Substitutions in a minibinder against a bacterial DUF6398 domain-containing protein

The target is a bacterial DUF6398 domain-containing protein.

Target sequence: MGNSVPKEMRQYYDVIGQIITVFCEKYLDKEYEELCLKALAKLCRKRPSPLLKGRPYTWAAGIVYAVGTANFIFDRANKYYISAADLADAFEVSKSTASSKAAEIKKMLKIDVFNGEWIVPSEMESNPMIWMVEVNGLAMDARRLPLEYQQICYEKGLIPYVPALKEKD

Starting binder sequence: SFIKELIEYNIKKVVKNGVDEKLAKEKLNELAKLIAEGGEDIDEKDVEKLLEEVKDSEKLREAVESIVSVVRFLGKHKAMSNN

Folding the sequences together gives this model.
Amino acid sequence: MGNSVPKEMRQYYDVIGQIITVFCEKYLDKEYEELCLKALAKLCRKRPSPLLKGRPYTWAAGIVYAVGTANFIFDRANKYYISAADLADAFEVSKSTASSKAAEIKKMLKIDVFNGEWIVPSEMESNPMIWMVEVNGLAMDARRLPLEYQQICYEKGLIPYVPALKEKD
Amino acid sequence: SFIKELIEYNIKKVVKNGVDEKLAKEKLNELAKLIAEGGEDIDEKDVEKLLEEVKDSEKLREAVESIVSVVRFLGKHKAMSNN
Repeated sequence: MGNSVPKEMRQYYDVIGQIITVFCEKYLDKEYEELCLKALAKLCRKRPSPLLKGRPYTWAAGIVYAVGTANFIFDRANKYYISAADLADAFEVSKSTASSKAAEIKKMLKIDVFNGEWIVPSEMESNPMIWMVEVNGLAMDARRLPLEYQQICYEKGLIPYVPALKEKD
Repeated sequence: SFIKELIEYNIKKVVKNGVDEKLAKEKLNELAKLIAEGGEDIDEKDVEKLLEEVKDSEKLREAVESIVSVVRFLGKHKAMSNN
């Protein structure tokens, strides 16, 4: 499922994935590692895969940068705060190289702050942006909609899970 | 560097899985030295010797093989990227 890759891309996945894992073990956590590896797998599955060109370090930096942006790791209030410059330095690439590659990846995978697919699971419930949907031209918080509408939103990929079906504390 | 971080990551991983810490550090730091001396083209005889020295630990052998595979891949793709 999420992390299967074509045989011809397996070594790319394994090597770039280990670069990502080493960074996430040191600076982030397993939720970020899993999201970044999911992004890597999706890039491996593209026809043709963009990973066939460019340096492995640049791709790893770009992936972590893209996922990190969606999760606000560049905000000083974030418990995992790291500057974009320090992130790029950890991958031995320039900030501009990392940012440019991240922009490519965000476009290819539709990574942004409104797409709950790319928000770490532990932060989804408190995230204000990934639940906003449009109903009859009005922006509404899907968490406040009836179950039937929430299920439709989930089936359409507009929200990452069905809140009415989730157990509460 | 990434190689240093990769070595440290693997030491922690194998120790967590039951490998003696002194042994893990000894052998994986030896591998780090081989990588520093040989660069992208690690001498196959050095790798085979190290693998023989750790043959009784499946976890440590797997770590050595994984690290070598990564180093060789990065070297191969650096050399081939201009073609």

All structures and effects on binding described here are computed, and none has been tested by experiment.

Design 1. Predicted binding to the target after F73E is greatly reduced. In the starting binder, Phe73 sits in helix 4 and rests against target residues Gln11, Tyr12 and Val15. With glutamate there, the binder cannot be placed reliably on the target, so no new contacts can be assigned. The likely cost is the exchange of a broad nonpolar ring for a carboxylate, which is difficult to bury against valine and tyrosine. The starting binder remains the parent sequence, the best so far and the basis for the next substitution.

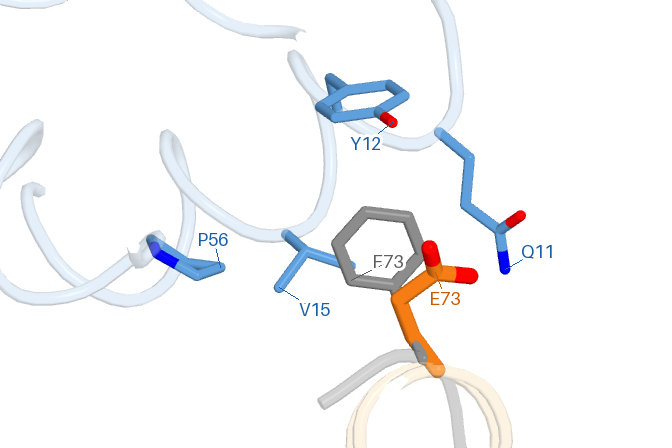
F73E, with the variant laid onto the earlier design's pose, near target Gln11, Tyr12, Val15 and Pro56; the old side chain is gray, the new one orange and the target's residues blue. Each close-up shows one of several predicted models, with close polar atoms joined by dashes; the text counts only contacts that most of the models share.

Design 2. If the binder is edited by V70A, it is expected to bind the target more strongly. Val70 in helix 4 contacts target Val15, and the smaller alanine keeps that contact. Elsewhere, binder Leu6 now meets target Val22, and binder Leu74 reaches target Tyr57. Removing the branched side chain may let the helices settle closer to the target, improving the fit of other nonpolar residues. V70A is carried into the parent sequence.

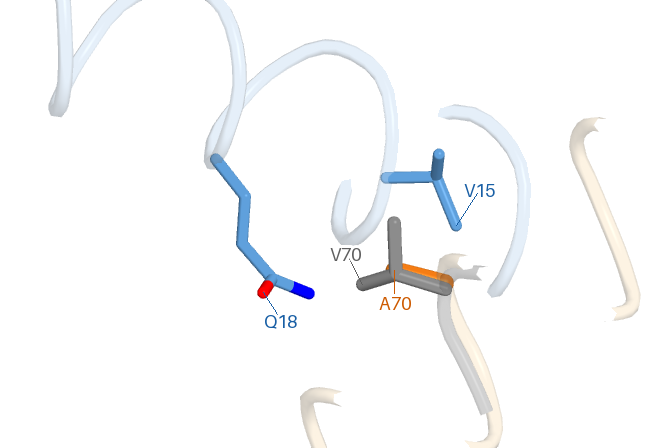
V70A, shown with target Val15 and Gln18.

Design 3. The L6Y variant is predicted to bind the target about as well as the parent sequence. Leu6 in helix 1 lies against target Val22. Tyrosine preserves this contact and adds both packing and a hydrogen bond with target Gln18. The added interactions bring no evident gain, perhaps because they only repay the cost of removing water from the polar groups involved. Leu6 is retained.

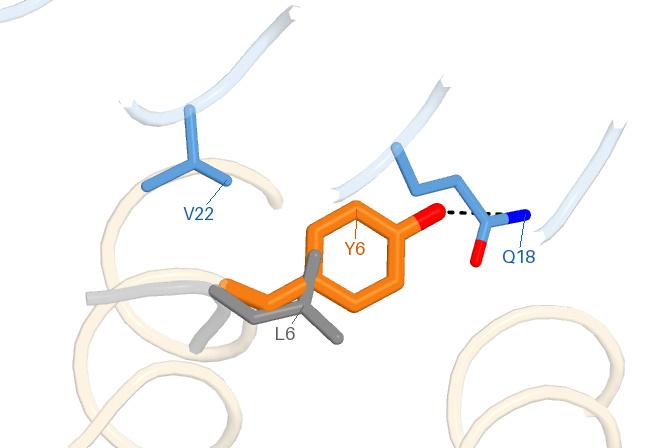
L6Y, shown with target Gln18 and Val22.

Design 4. With F73Y, the parent sequence is predicted to remain by far the better binder. Tyrosine keeps the ring that Phe73 presents to target Gln11, Tyr12 and Val15, yet the modeled complex has no dependable arrangement. Since the only addition is a hydroxyl, the site may lack either the room or a hydrogen-bonding partner for it. Aromatic character alone appears insufficient, and Phe73 stays.

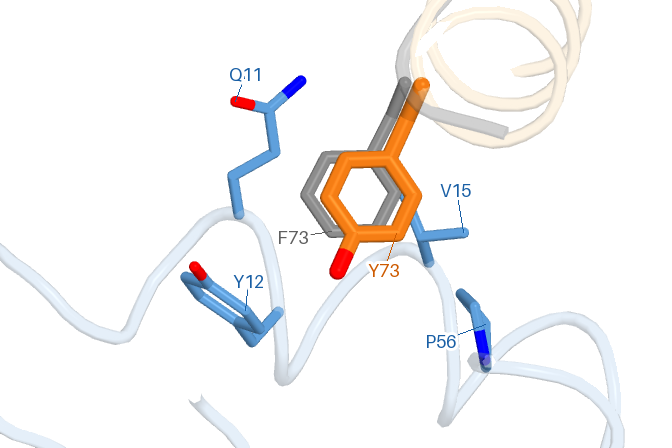
F73Y, shown with target Gln11, Tyr12, Val15 and Pro56.

Design 5. Computed binding after L6S is essentially unchanged. Serine gives up the packing of Leu6 against target Val22 and only grazes that residue and Gln18. Because both a small polar residue and a large aromatic one perform like leucine, this helix 1 position seems tolerant in the present parent sequence, and its Val22 contact dispensable. The substitution is not kept.

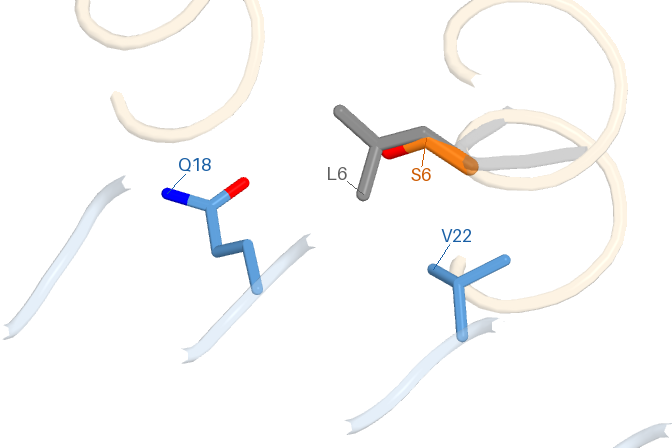
L6S, shown with target Gln18 and Val22.

Design 6. Edited by F73L, the binder is expected to bind much less strongly. Leucine is hydrophobic, but smaller than phenylalanine and not flat, and the contacts with target Gln11, Tyr12 and Val15 again give way to an uncertain placement of the binder. Taken together, the glutamate, tyrosine and leucine results suggest that this patch requires both the shape and the nonpolar character of a phenyl ring. The parent sequence keeps Phe73.

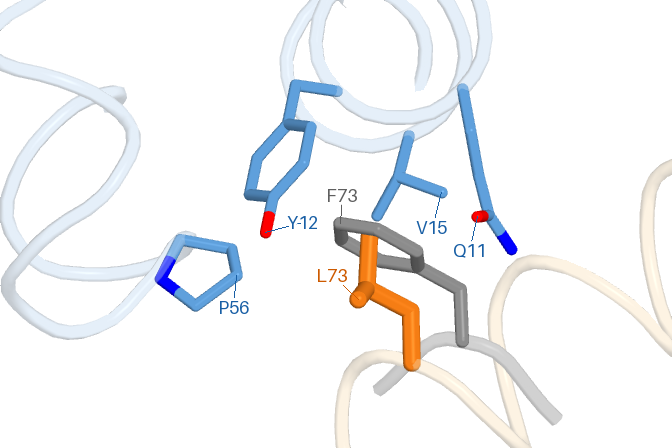
F73L, shown with target Gln11, Tyr12, Val15 and Pro56.

Design 7. The F2W variant binds the target worse in the prediction. Phe2, near the start of helix 1, fits against target Gln18, Ile19, Val22 and Tyr57. Tryptophan keeps Ile19 and Tyr57 and gains a hydrogen bond to target Glu92 involving the backbone, but it loses Gln18 and Val22. Binder Leu6 also parts from Val22. The larger indole probably sits differently on this largely nonpolar surface, and the new bond does not appear to compensate. Phe2 is retained.

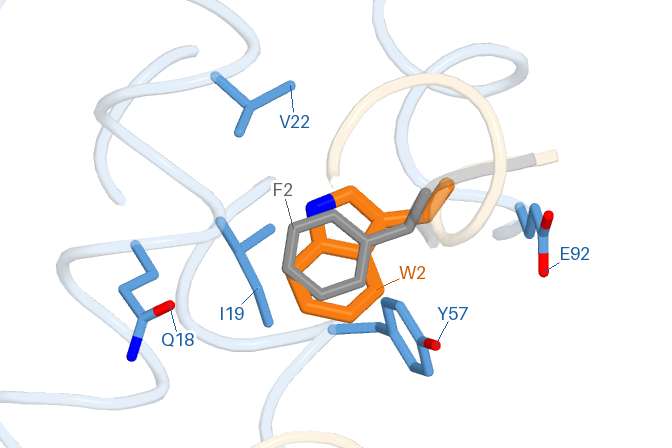
F2W, shown with target Gln18, Ile19, Val22, Tyr57 and Glu92.

Design 8. If F2Y is introduced, the parent sequence is expected to stay the better binder. Tyr2 still contacts target Ile19, Val22 and Tyr57, but the Gln18 contact of Phe2 is gone, as is the one between binder Leu6 and Val22. The hydroxyl gains no hydrogen bond with the target. As with tryptophan, a larger and more polar ring seems to disturb a fit that suits phenylalanine, and the parent sequence is unchanged.

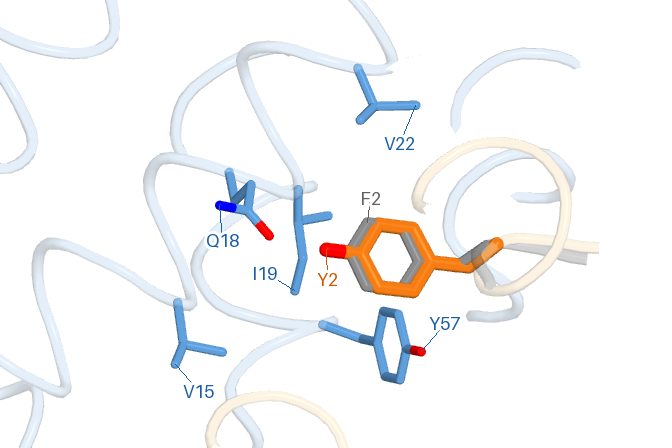
F2Y, shown with target Val15, Gln18, Ile19, Val22 and Tyr57.

Design 9. Predicted binding after N82A stays about the same. Asn82 lies in the binder's C-terminal loop and makes only a glancing contact with target Arg55, while alanine has no persistent partner on the target. The asparagine side chain therefore seems to contribute little. N82A is not carried forward.

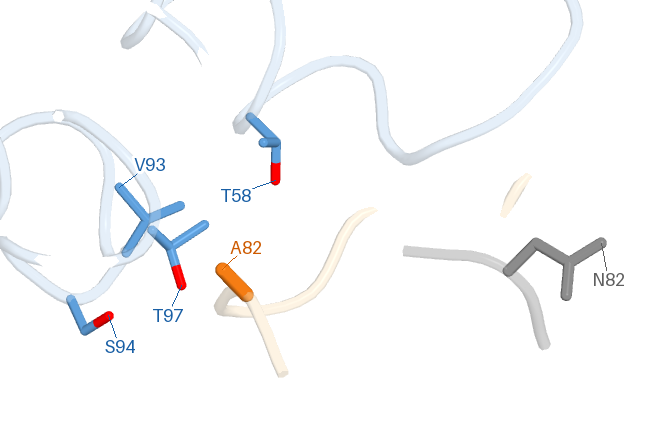
N82A, with the old binder laid onto the new pose, shown with target Thr58, Val93, Ser94 and Thr97.

Design 10. If the binder is edited by S1Q, it is expected to bind about as strongly as before. Ser1, in the loop at the N terminus, just brushes target Glu92, and the longer glutamine does no more. A chain end is often mobile and exposed to water, which may explain why exchanging one neutral polar residue for another has little effect. Ser1 is retained.

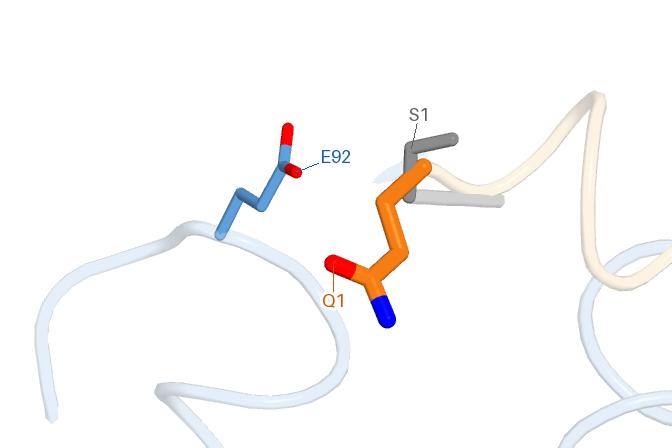
S1Q, shown with target Glu92.

Design 11. The M80E variant is predicted to bind the target better. Met80, in the loop after helix 4, has no lasting contact with the target, whereas glutamate lightly touches target Tyr12, Leu52 and Gly54. Binder Tyr9 meanwhile loses its contact with target Val22. These small changes do not explain the gain well. One possibility is a favorable long-range attraction to the nearby target loop, which carries Lys53 and Arg55, although Glu80 forms no salt bridge in the model. M80E joins V70A in the parent sequence.

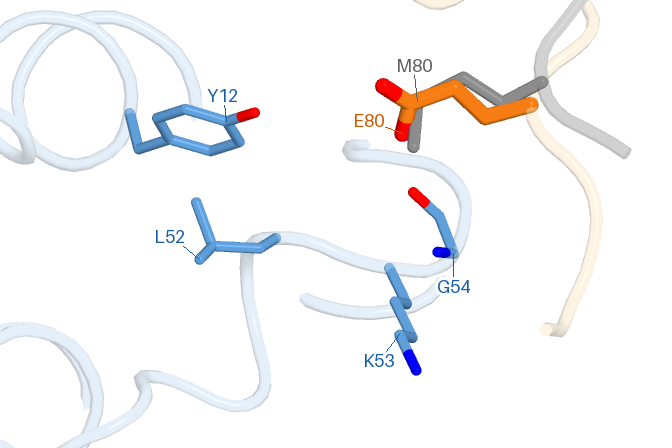
M80E, shown with target Tyr12, Leu52, Lys53 and Gly54.

Design 12. With S66I, the parent sequence is computed to remain the stronger binder. Ser66 in helix 4 forms a hydrogen bond with target Gln18. The isoleucine side chain cannot make this bond and only skims the glutamine. On target Val22, binder Tyr9 regains contact while binder Leu6 loses it. The decline probably reflects the replacement of a small polar partner for Gln18 with a bulky nonpolar group. Ser66 stays.

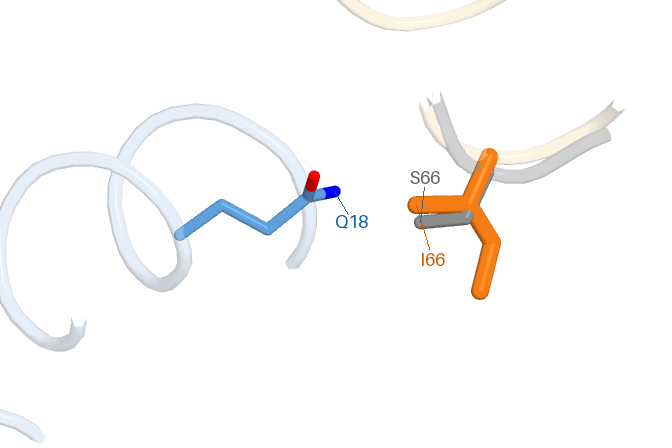
S66I, shown with target Gln18.

Design 13. Predicted binding after F2Y, now made in the parent sequence containing Glu80, is reduced. As in design 8, tyrosine keeps target Ile19, Val22 and Tyr57 but loses Gln18. Binder Glu5 and Leu6 both come away from Val22, while binder Tyr9 returns to it. The same outcome in a second background strengthens the inference that this site disfavors the added hydroxyl, and Phe2 is again retained.

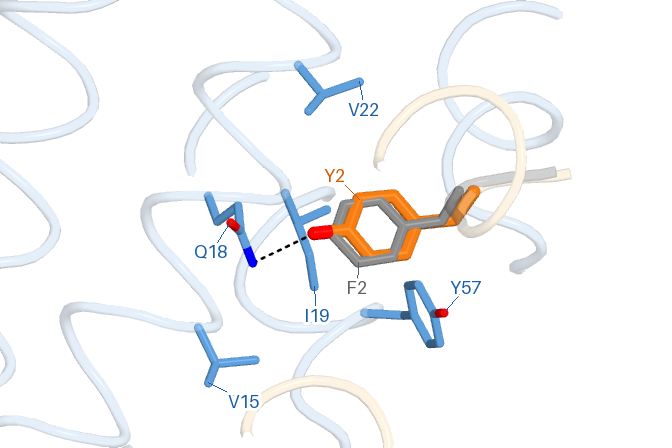
F2Y, shown with target Val15, Gln18, Ile19, Val22 and Tyr57.

Design 14. Edited by Y9F, the binder is expected to bind less strongly. Tyr9 in helix 1 lies against target Thr21 and Glu25. Phenylalanine keeps both and adds Val22, while binder Leu6 loses Val22. The contacts give no clear reason for the decline, since Tyr9 has no modeled hydrogen bond to the target and design 5 tolerates weaker packing at position 6. The hydroxyl may simply suit the polar surroundings of threonine and glutamate. Tyr9 is kept.

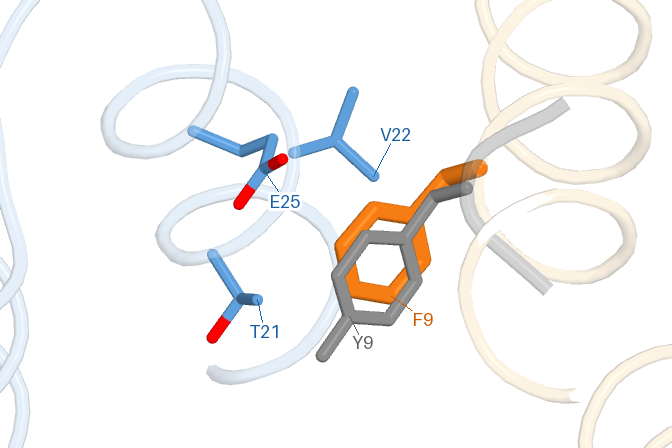
Y9F, shown with target Thr21, Val22 and Glu25.

Design 15. The L6Y+S69N variant is predicted to bind the target much better. In helix 1, Leu6 of the current parent sequence contacts target Gln18 and Val22; tyrosine keeps both and adds a hydrogen bond to Gln18. In helix 4, Asn69 forms a hydrogen bond to target Gln11, as Ser69 does, and its longer amide side chain may do so with better geometry. L6Y alone makes little difference in design 3, but that design lacks Glu80, and S69N is not tested alone. The gain therefore cannot be assigned to either substitution. Both are carried forward.

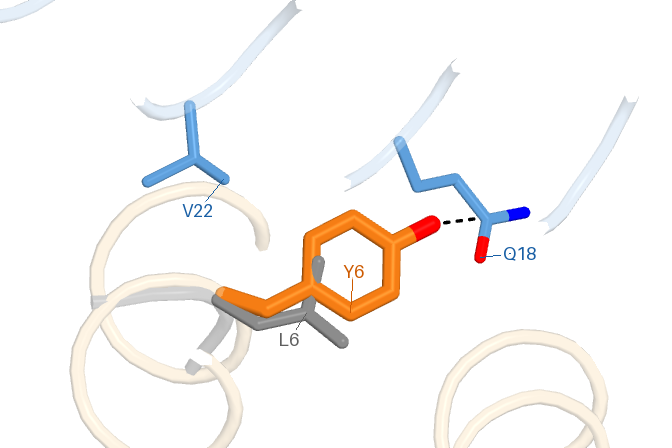
L6Y, shown with target Gln18 and Val22.

Design 15 is the best overall. It differs from the starting binder by L6Y+S69N+V70A+M80E and is predicted to bind far more strongly, with a confidently modeled interface.

Final binder sequence: SFIKEYIEYNIKKVVKNGVDEKLAKEKLNELAKLIAEGGEDIDEKDVEKLLEEVKDSEKLREAVESIVNAVRFLGKHKAESNN

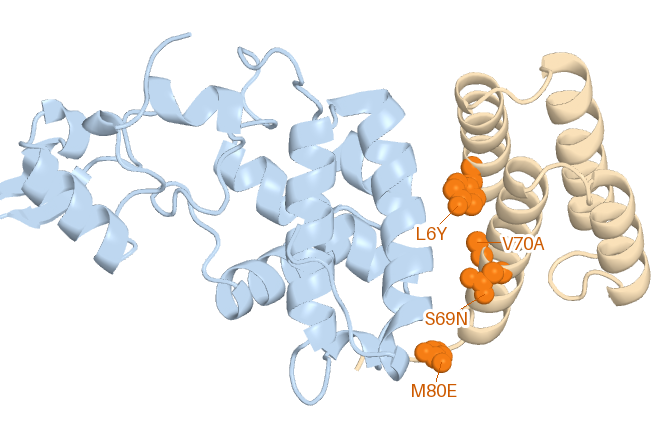
The whole final complex, with the target in pale blue, the binder in pale orange and the side chains that differ from the start as orange spheres.

The predictions favor a binder that lays helices 1 and 4 across the target surface running from Gln11 to Lys26, anchored by phenylalanines. Binder Phe73, against target Gln11, Tyr12, Val15 and Pro56, is the most sensitive position tested, and binder Phe2 covers target Gln18, Ile19, Val22 and Tyr57. Alanine is favored over valine at binder position 70, facing target Val15. Binder Leu74 adds nonpolar packing on target Val15, Pro56 and Tyr57, although it is never varied.

Around this core, the models favor polar partners for the target's glutamines: binder Ser66 for Gln18, and the pair Tyr6 and Asn69 for Gln18 and Gln11, respectively. They also prefer tyrosine at binder position 9, beside target Thr21 and Glu25, and glutamate at position 80, near the target's basic loop. The final model further contains a salt bridge from binder Glu5 to target Lys26, a hydrogen bond from binder His77 to target Tyr12, and a backbone hydrogen bond from binder Ser81 to target Gly54, all of untested importance.

The substitutions tried at binder positions 1 and 82 have little predicted effect. The predictions argue against glutamate, tyrosine or leucine at position 73, larger or more polar rings at position 2, a bulky nonpolar residue at position 66, and removal of the hydroxyl at position 9.